# Fitting a helix to a bacterial AhpD-family protein

A protein surface that mixes oily and charged groups sets a binder two tasks at once: cover the hydrocarbon, and leave the polar groups with either water or a partner. The target here, a bacterial alkylhydroperoxidase AhpD family core domain-containing protein, offers such a site, with leucines and tryptophans among acidic and basic side chains.

Target sequence: MTTHAPRTPWARVAPDALQAMLALEETAGGQLDPTLRELVRMRASGLNGCAYCLDLHAHDALAQGESLQRLVTVAAWEEARHLFTEREQAALALTDAVTRLGEYGVPDAVWDGAAAHFDEKELVRLLLAIVTINAWNRLGVATRLHVKERA

The starting design is a 74-residue minibinder: ENPKLRRFKRHIQIINDQSDDGADQLGVLLIYAGEFYAEVKRTGALNGAELKDFFRWVADETRKLIAKIERQAQ

Co-folded model of the target and the binder:
């Protein structure tokens, strides 16, 4: 059987880059509701297939009191809309569009939906939070970051 | 929790999740904890209770890593 060995330990190789990423994360998500922030992180991490990020953020969300049901179903949130507020749904739609950037970017309907629930400052923070988790996801997937077993 | 302390703990977690060698992990913890403390002392970024939480966390992580080092020596 083929092993899925980690590639490069990027955070140890470039600790200054890790510091920059953590600073951006704090600025991006610092004023967002923590519940919303973790939903965005979970959705993006699932879309990008980052197991390390999924494990990390699921445990953070549970520690904050998030339900197992919402964490499991956020991966299919459009089929479980009633478990998420309209504001959360708008953020998840934006997360999907920004994460799966297609030929035509972010559709106007998705942007306008987010703008209906987030003022300009909040919307910029939300967008930055989405971009930041996507950056973490890409680093983790590209370097095959290992998800250690939990007891 | 103080955002700087939370950021420090996350920093250690991410770096040490990219190594399995307990001795390397302890070295990282001690070097960066020393650097973080020096900055906190210079800037006053943590109050007394937060500083106690920082030292307690470092002590707890050190104990875990020493146990890991002992297991790996077998």
């Amino acid at each position: 059987m083929t092993t899925h060995a980690p590639r490069t330990p990027w955070a140890r190789v470039a600790p200054d880059a890790l510091q920059a990423m953590l600073a951006l994360e704090e600025t991006a998500g610092g004023q967002l509701d923590p519940t919303l922030r973790e939903l965005v992180r979970m959705r993006a991490s699932g879309l990008n297939g980052c197991a390390y990020c999924l494990d990390l953020h699921a445990h953070d969300a549970l520690a904050q009191g998030e339900s197992l049901q919402r964490l499991v179903t956020v991966a299919a949130w459009e089929e479980a809309r009633h478990l998420f507020t309209e504001r959360e749904q708008a953020a998840l739609a934006l997360t999907d569009a920004v994460t799966r950037l297609g030929e035509y970017g972010v559709p106007d309907a998705v942007w306008d939906g987010a703008a209906a629930h987030f003022d300009e400052k909040e919307l910029v923070r939300l967008l930055l939070a989405i971009v930041t988790i996507n950056a973490w996801n890409r680093l983790g997937v590209a370097t095959r970051l290992h998800v250690k077993e939990r007891a | 929790e103080n955002p700087k302390l939370r950021r420090f703990k996350r920093h250690i977690q991410i770096i040490n999740d990219q190594s399995d060698d307990g001795a390397d992990q302890l070295g990282v913890l001690l070097i960066y904890a020393g650097e973080f403390y020096a900055e906190v002392k210079r800037t006053g970024a943590l109050n007394g209770a937060e500083l106690k939480d920082f030292f307690r966390w470092v002590a707890d992580e050190t104990r875990k890593l020493i146990a890991k080092i002992e297991r790996q020596a077998q």

All structures and binding effects here are model predictions, and experiments might disagree.

The binder meets the target mainly through its first helix. Each mutant is built on the current lead, the best design so far, and compared with it. Residues belong to the binder unless marked as the target's.

## Along the first helix

Arg7→Gln + Ile15→Met is predicted to be tolerated, with no clear change. Arg7 forms a salt bridge with target Glu26 and hydrogen bonds to target Gln19. Gln7 gives these up but stays against target Leu22 and bonds to its backbone. Met15 trades contact with target Ala11 for a backbone hydrogen bond to target Arg12, which Asn16 now also engages. Gains and losses may cancel, and the starting design remains the current lead.

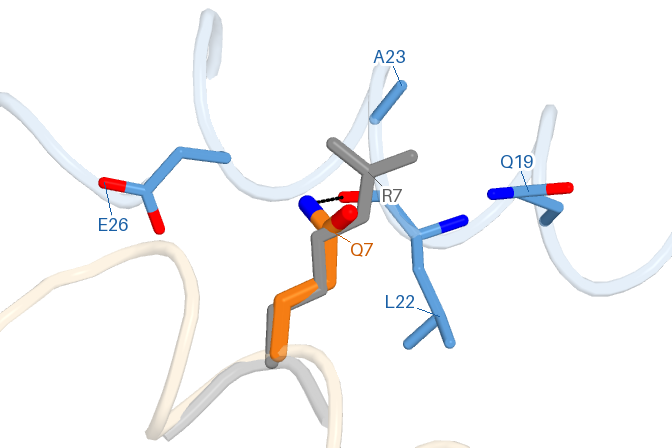
Arg7→Gln, with the old side chain in gray, the new one in orange, and target Gln19, Leu22, Ala23 and Glu26 in blue. Throughout, dashed lines are the polar contacts of just the one model drawn; some don't hold up in repeat predictions, and the text doesn't count them.

Ile14→Thr + Tyr32→Trp brings a large predicted loss. Ile14 normally rests against target Leu18 and Trp136, while Tyr32, on the second helix, only grazes target Pro15. The mutant has no reliable bound structure. A smaller, more polar threonine plausibly suits that oily patch poorly, although the added tryptophan could also interfere.

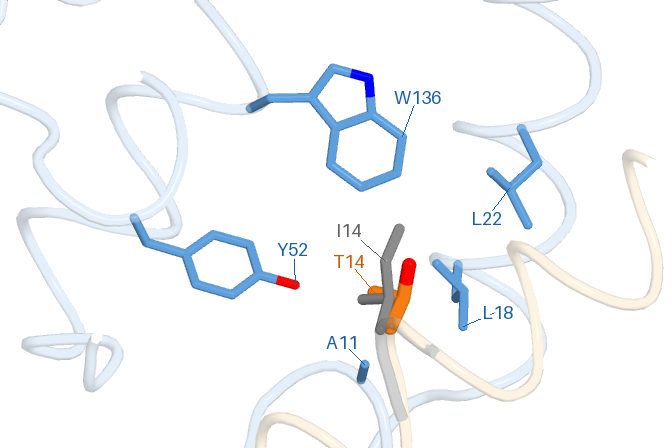
Ile14→Thr beside target Leu18, Leu22, Tyr52 and Trp136.

Arg10→Met + Gln18→Tyr is strongly disfavored by the calculation, which cannot place the binder with confidence. Arg10 lies across target Leu22 and Leu56 and pairs with target Asp60, a salt bridge methionine cannot make. Gln18 sits by target Pro9 and Leu145 and hydrogen bonds to the backbone of target Trp10 and Ala11. A tyrosine ring may be too broad for that niche.

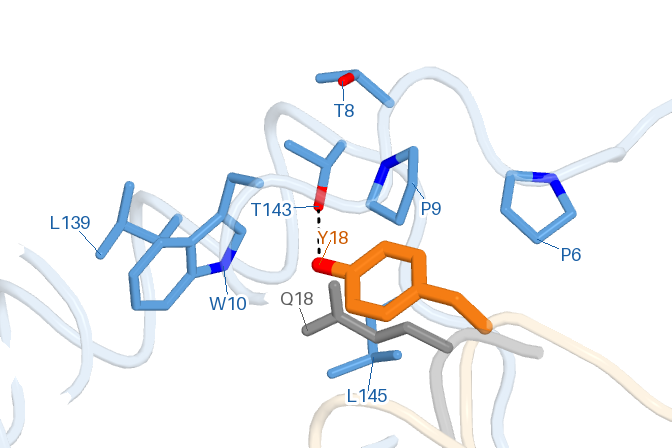
Gln18→Tyr among target Pro9, Trp10, Leu139, Thr143 and Leu145.

Arg7→Lys + Asp17→Arg + Gln18→Tyr is predicted to be very damaging, again with no dependable binding geometry. Lysine keeps the charge at position 7, but arginine reverses it at position 17, where aspartate hydrogen bonds to target Tyr52. Tyr18 is a suspect once more, though its effect cannot be separated from the others.

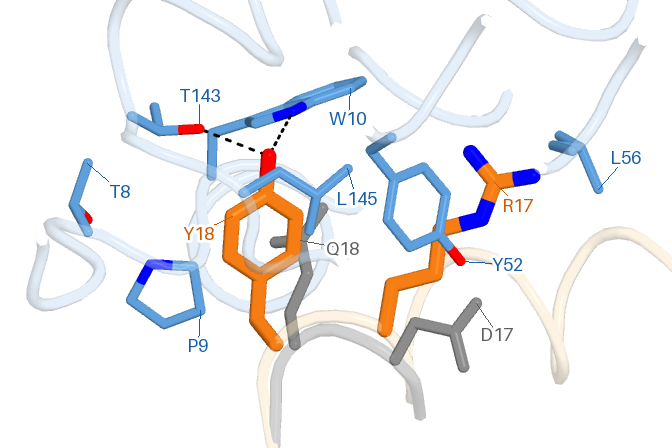
Gln18→Tyr and Asp17→Arg with target Pro9, Trp10, Tyr52, Leu56 and Leu145.

For Pro3→Arg + Asn16→Asp + Gln18→Leu, the result is a large predicted loss, and no convincing complex emerges. In the current lead, Pro3 only brushes target Glu26, and the Asn16 backbone bonds to target Lys148. Leucine cannot reproduce the hydrogen bonds of Gln18, and its forked end may fit badly, but any of the replacements could contribute.

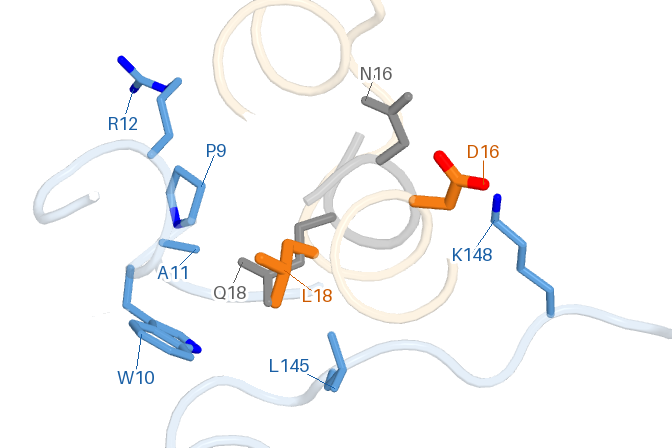
Gln18→Leu and Asn16→Asp near target Pro9, Trp10, Ala11, Arg12 and Lys148.

The calculation strongly disfavors Arg7→Val + Asp17→Ile and leaves the binder's placement uncertain. Neither hydrocarbon can supply the original polar links to target Gln19, Glu26 and Tyr52. Both also branch next to the backbone, which tends to be costly in a helix. Since losing Arg7 was tolerated earlier, position 17 is a reasonable suspect.

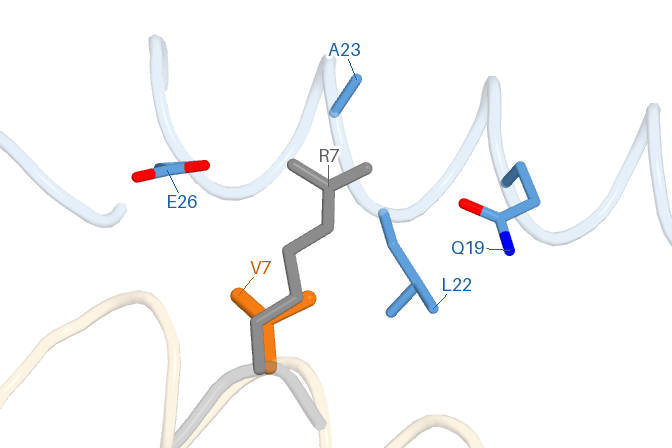
Arg7→Val opposite target Gln19, Leu22, Ala23 and Glu26.

## Around target Pro9 and Leu18

Ile15→Met + Gln18→Met + Ile31→Lys gives a predicted gain. Met18 lacks glutamine's hydrogen bonds but nestles against target Pro9, Trp10, Ala11 and Leu145. Like glutamine, it is unbranched and flexible, so shape may matter more here than polarity. Met15 and Asn16 again bond to target Arg12, while position 31 has no lasting target contact before or after. No replacement is isolated, and all three pass into the new current lead.

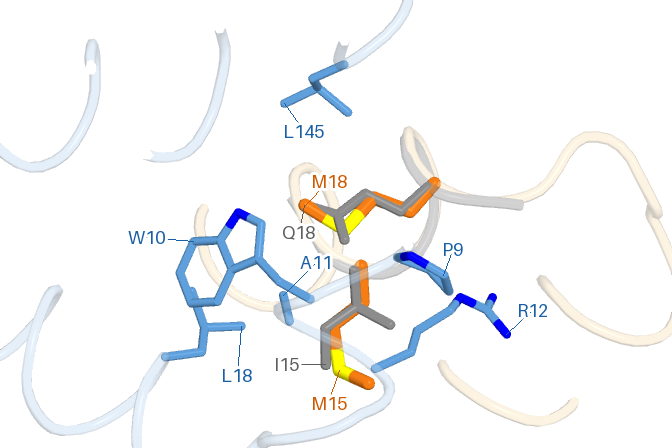
Gln18→Met and Ile15→Met with target Pro9, Trp10, Ala11, Arg12, Leu18 and Leu145.

Gln13→Met + Ile14→Thr is disfavored by the calculation. Thr14 still touches target Leu18 but no longer reaches target Trp136, supporting the idea that isoleucine's nonpolar bulk is useful. Met13 loses glutamine's faint contact with target Tyr52 and Leu56. Nearby, Arg10 leaves target Leu56 and Asp60 for target Glu25, and a new salt bridge from Arg6 to target Glu26 apparently does not compensate.

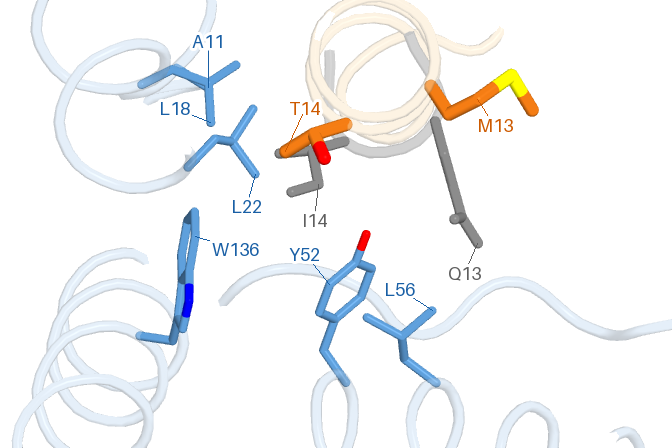
Ile14→Thr and Gln13→Met beside target Leu18, Tyr52, Leu56 and Trp136.

Pro3→Asp + Met18→Val is predicted to be severely damaging, leaving no trustworthy complex to inspect. Short, branched valine probably cannot span the surface from target Pro9 to target Leu145 as methionine does. Asp3 could add repulsion by bringing a negative charge near target Glu26.

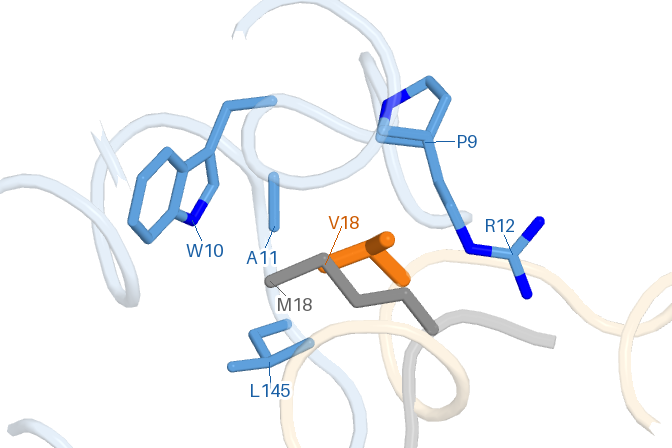
Met18→Val among target Pro9, Trp10, Ala11, Arg12 and Leu145.

Arg7→Phe + Ile14→Lys + Asp17→Gly produces a large predicted loss and no well-defined binding mode. Each replacement has a plausible cost. Phenylalanine cannot pair with target Glu26, lysine would press a charge against target Leu18 and Trp136, and glycine removes the side chain that meets target Tyr52 while making the helix more flexible.

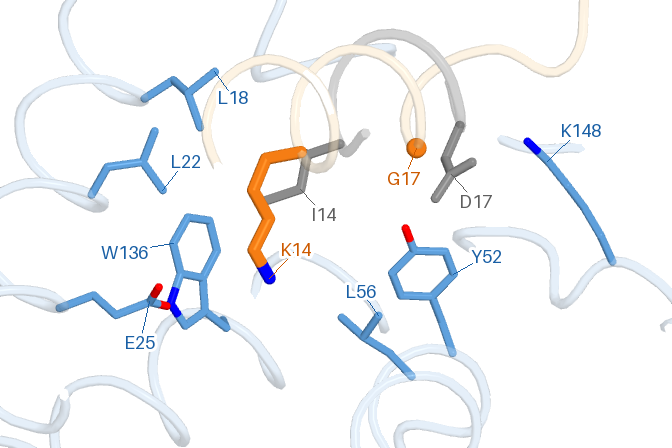
Ile14→Lys and Asp17→Gly with target Leu18, Tyr52, Trp136 and Lys148.

## The charged rim

Arg7→Glu + Arg10→Lys is predicted to be damaging. Glu7 keeps contact with target Leu22 but drops the links to target Gln19 and Glu26, and it carries the same charge as the latter. Lys10 preserves the salt bridge to target Asp60 yet loses arginine's contact with target Leu22 and Leu56, suggesting that charge is only part of the job. New salt bridges from Arg6 to target Glu26 and from Asp24 to target Arg12 do not rescue the mutant.

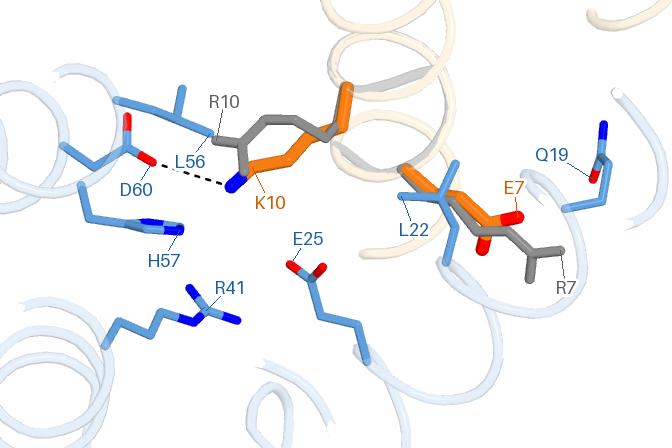
Arg10→Lys and Arg7→Glu near target Gln19, Leu22, Leu56 and Asp60.

Met15→Trp + Asn16→Tyr + Gln25→Tyr is heavily disfavored by the calculation. All three original residues lie near target Arg12, although Gln25 hardly touches it. Large aromatic rings may crowd this corner and disrupt its hydrogen bonds, but the modelled complex is too uncertain to confirm that.

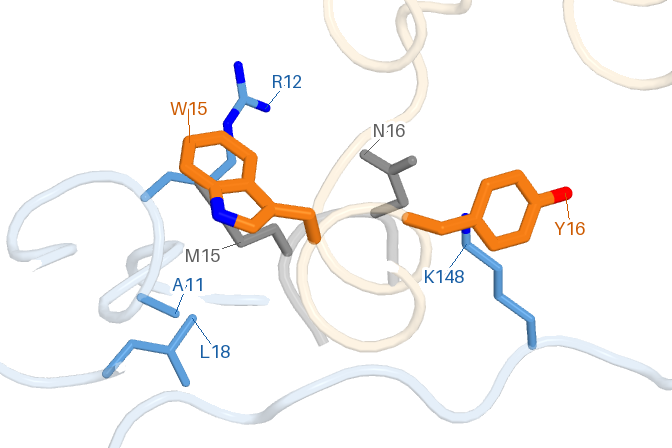
Met15→Trp and Asn16→Tyr beside target Ala11, Arg12, Leu18 and Lys148.

Arg7→Gln + Lys68→Leu is predicted to be advantageous. Lys68, on the third helix, holds a positive charge close to target Lys148. Leucine removes it without making a stable contact of its own. Gln7 retains only its contact with target Leu22, Arg6 takes over the pairing with target Glu26, and His11 loses its hydrogen bond to target Gln19. Relief of repulsion is an attractive explanation, since Gln7 earlier appeared in a neutral mutant, but it remains an inference. Both replacements join the current lead.

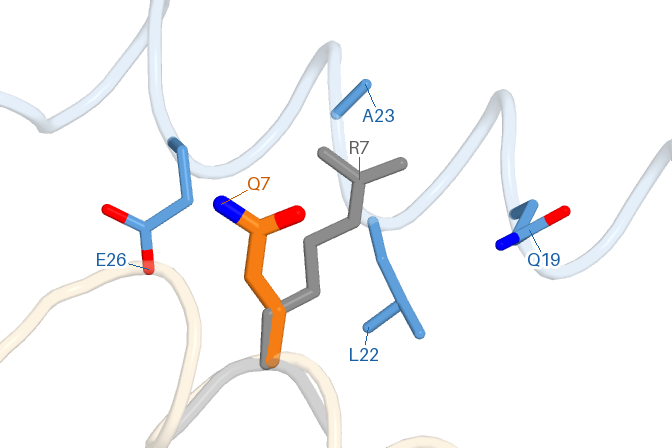
Arg7→Gln with target Gln19, Leu22, Ala23 and Glu26.

## Target Pro15 to Leu22 and its flanks

His11→Phe + Gly34→Ala yields a large predicted gain. His11, now without its hydrogen bond, touches just target Leu18 and Leu22. Phenylalanine keeps those contacts and extends to target Pro15 and Gln19, while Met15 picks up target Ala11 and Pro15. A larger, nonpolar ring seems well matched to this mostly hydrophobic stretch. Position 34 stays clear of the target, though alanine may help by stabilizing the second helix. The pair is carried into the current lead.

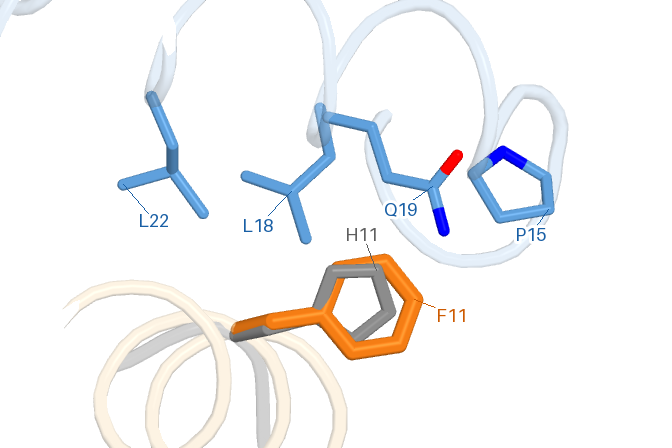
His11→Phe against target Pro15, Leu18, Gln19 and Leu22.

With Met15→Ile + Asn16→Leu + Ala45→Ser comes a large predicted loss. Ile15 keeps most of methionine's contacts but misses target Pro15. Leu16 only skims target Lys148, and the backbone hydrogen bond there disappears, although Asp17 gains a salt bridge to that lysine. Position 45 is in a loop with no persistent target contact. These modest shifts do not fully explain so large an effect.

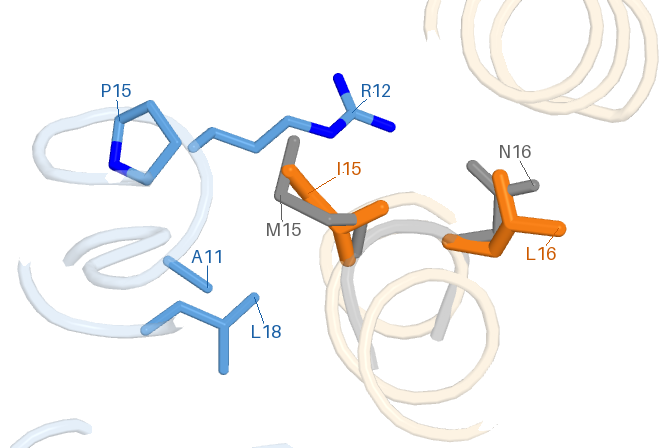
Met15→Ile and Asn16→Leu near target Ala11, Arg12, Pro15 and Leu18.

The calculation disfavors Arg6→Lys + Arg10→Tyr. Lys6 loses the salt bridge to target Glu26 and sits near the like charge of target Arg37. Tyr10 still meets target Asp60, but through a hydrogen bond instead of a salt bridge, and it no longer covers target Leu22 and Leu56. Arginine's reach and charge seem useful at both positions, and the current lead is unchanged.

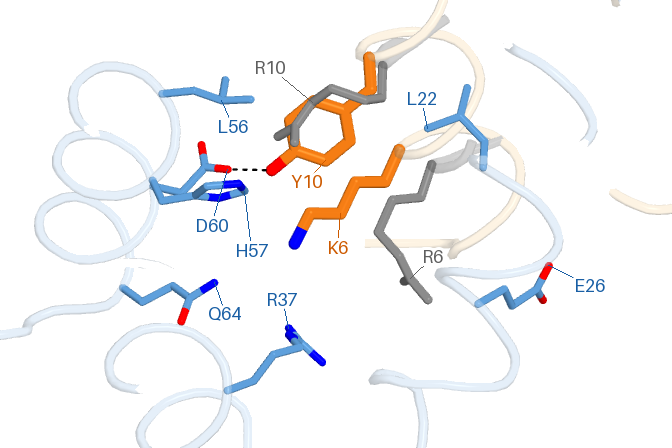
Arg10→Tyr and Arg6→Lys with target Leu22, Glu26, Arg37, Leu56 and Asp60.

## The whole interface

The best design overall carries Arg7→Gln + His11→Phe + Ile15→Met + Gln18→Met + Ile31→Lys + Gly34→Ala + Lys68→Leu. It shows a large predicted gain over the start, and its interface is modelled with confidence.

Final sequence: ENPKLRQFKRFIQIMNDMSDDGADQLGVLLKYAAEFYAEVKRTGALNGAELKDFFRWVADETRKLIALIERQAQ

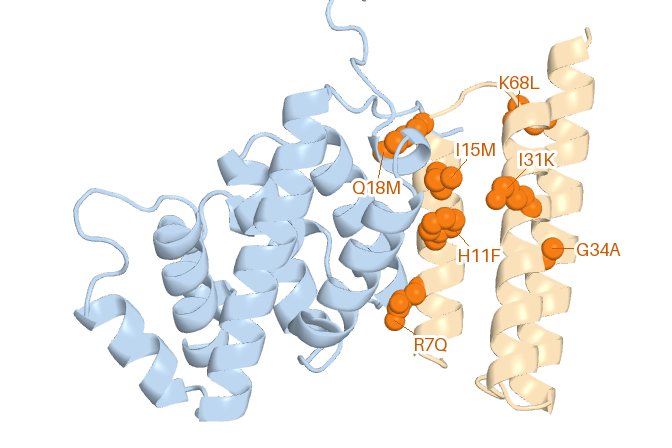
The final complex, with the target in pale blue, the binder in pale orange and the side chains that differ from the start as orange spheres.

Because every mutant combines replacements, the preferences of single positions are inferred. The predictions favor a hydrophobic stripe along the first helix: phenylalanine at 11 over target Pro15, Leu18 and Leu22, isoleucine at 14 reaching target Trp136, and flexible methionines at 15 and 18, the latter beside target Pro9 and Leu145.

Around that stripe, they favor complementary polar groups. Arg6 pairs with target Glu26, and Arg10 pairs with target Asp60 while covering nearby leucines. Asp17 bonds to target Tyr52, and Asp24 pairs with target Arg12. Target Lys148 is met by Asp20 and the backbones of Asn16 and Ser19. A neutral glutamine suffices at position 7.

The predictions argue against polar or charged residues at 14, branched or aromatic ones at 18, and bulky rings around 15 and 16. They also favor keeping Arg10, Asn16 and Asp17, and avoiding like charges beside target Glu26, Arg37 and Lys148.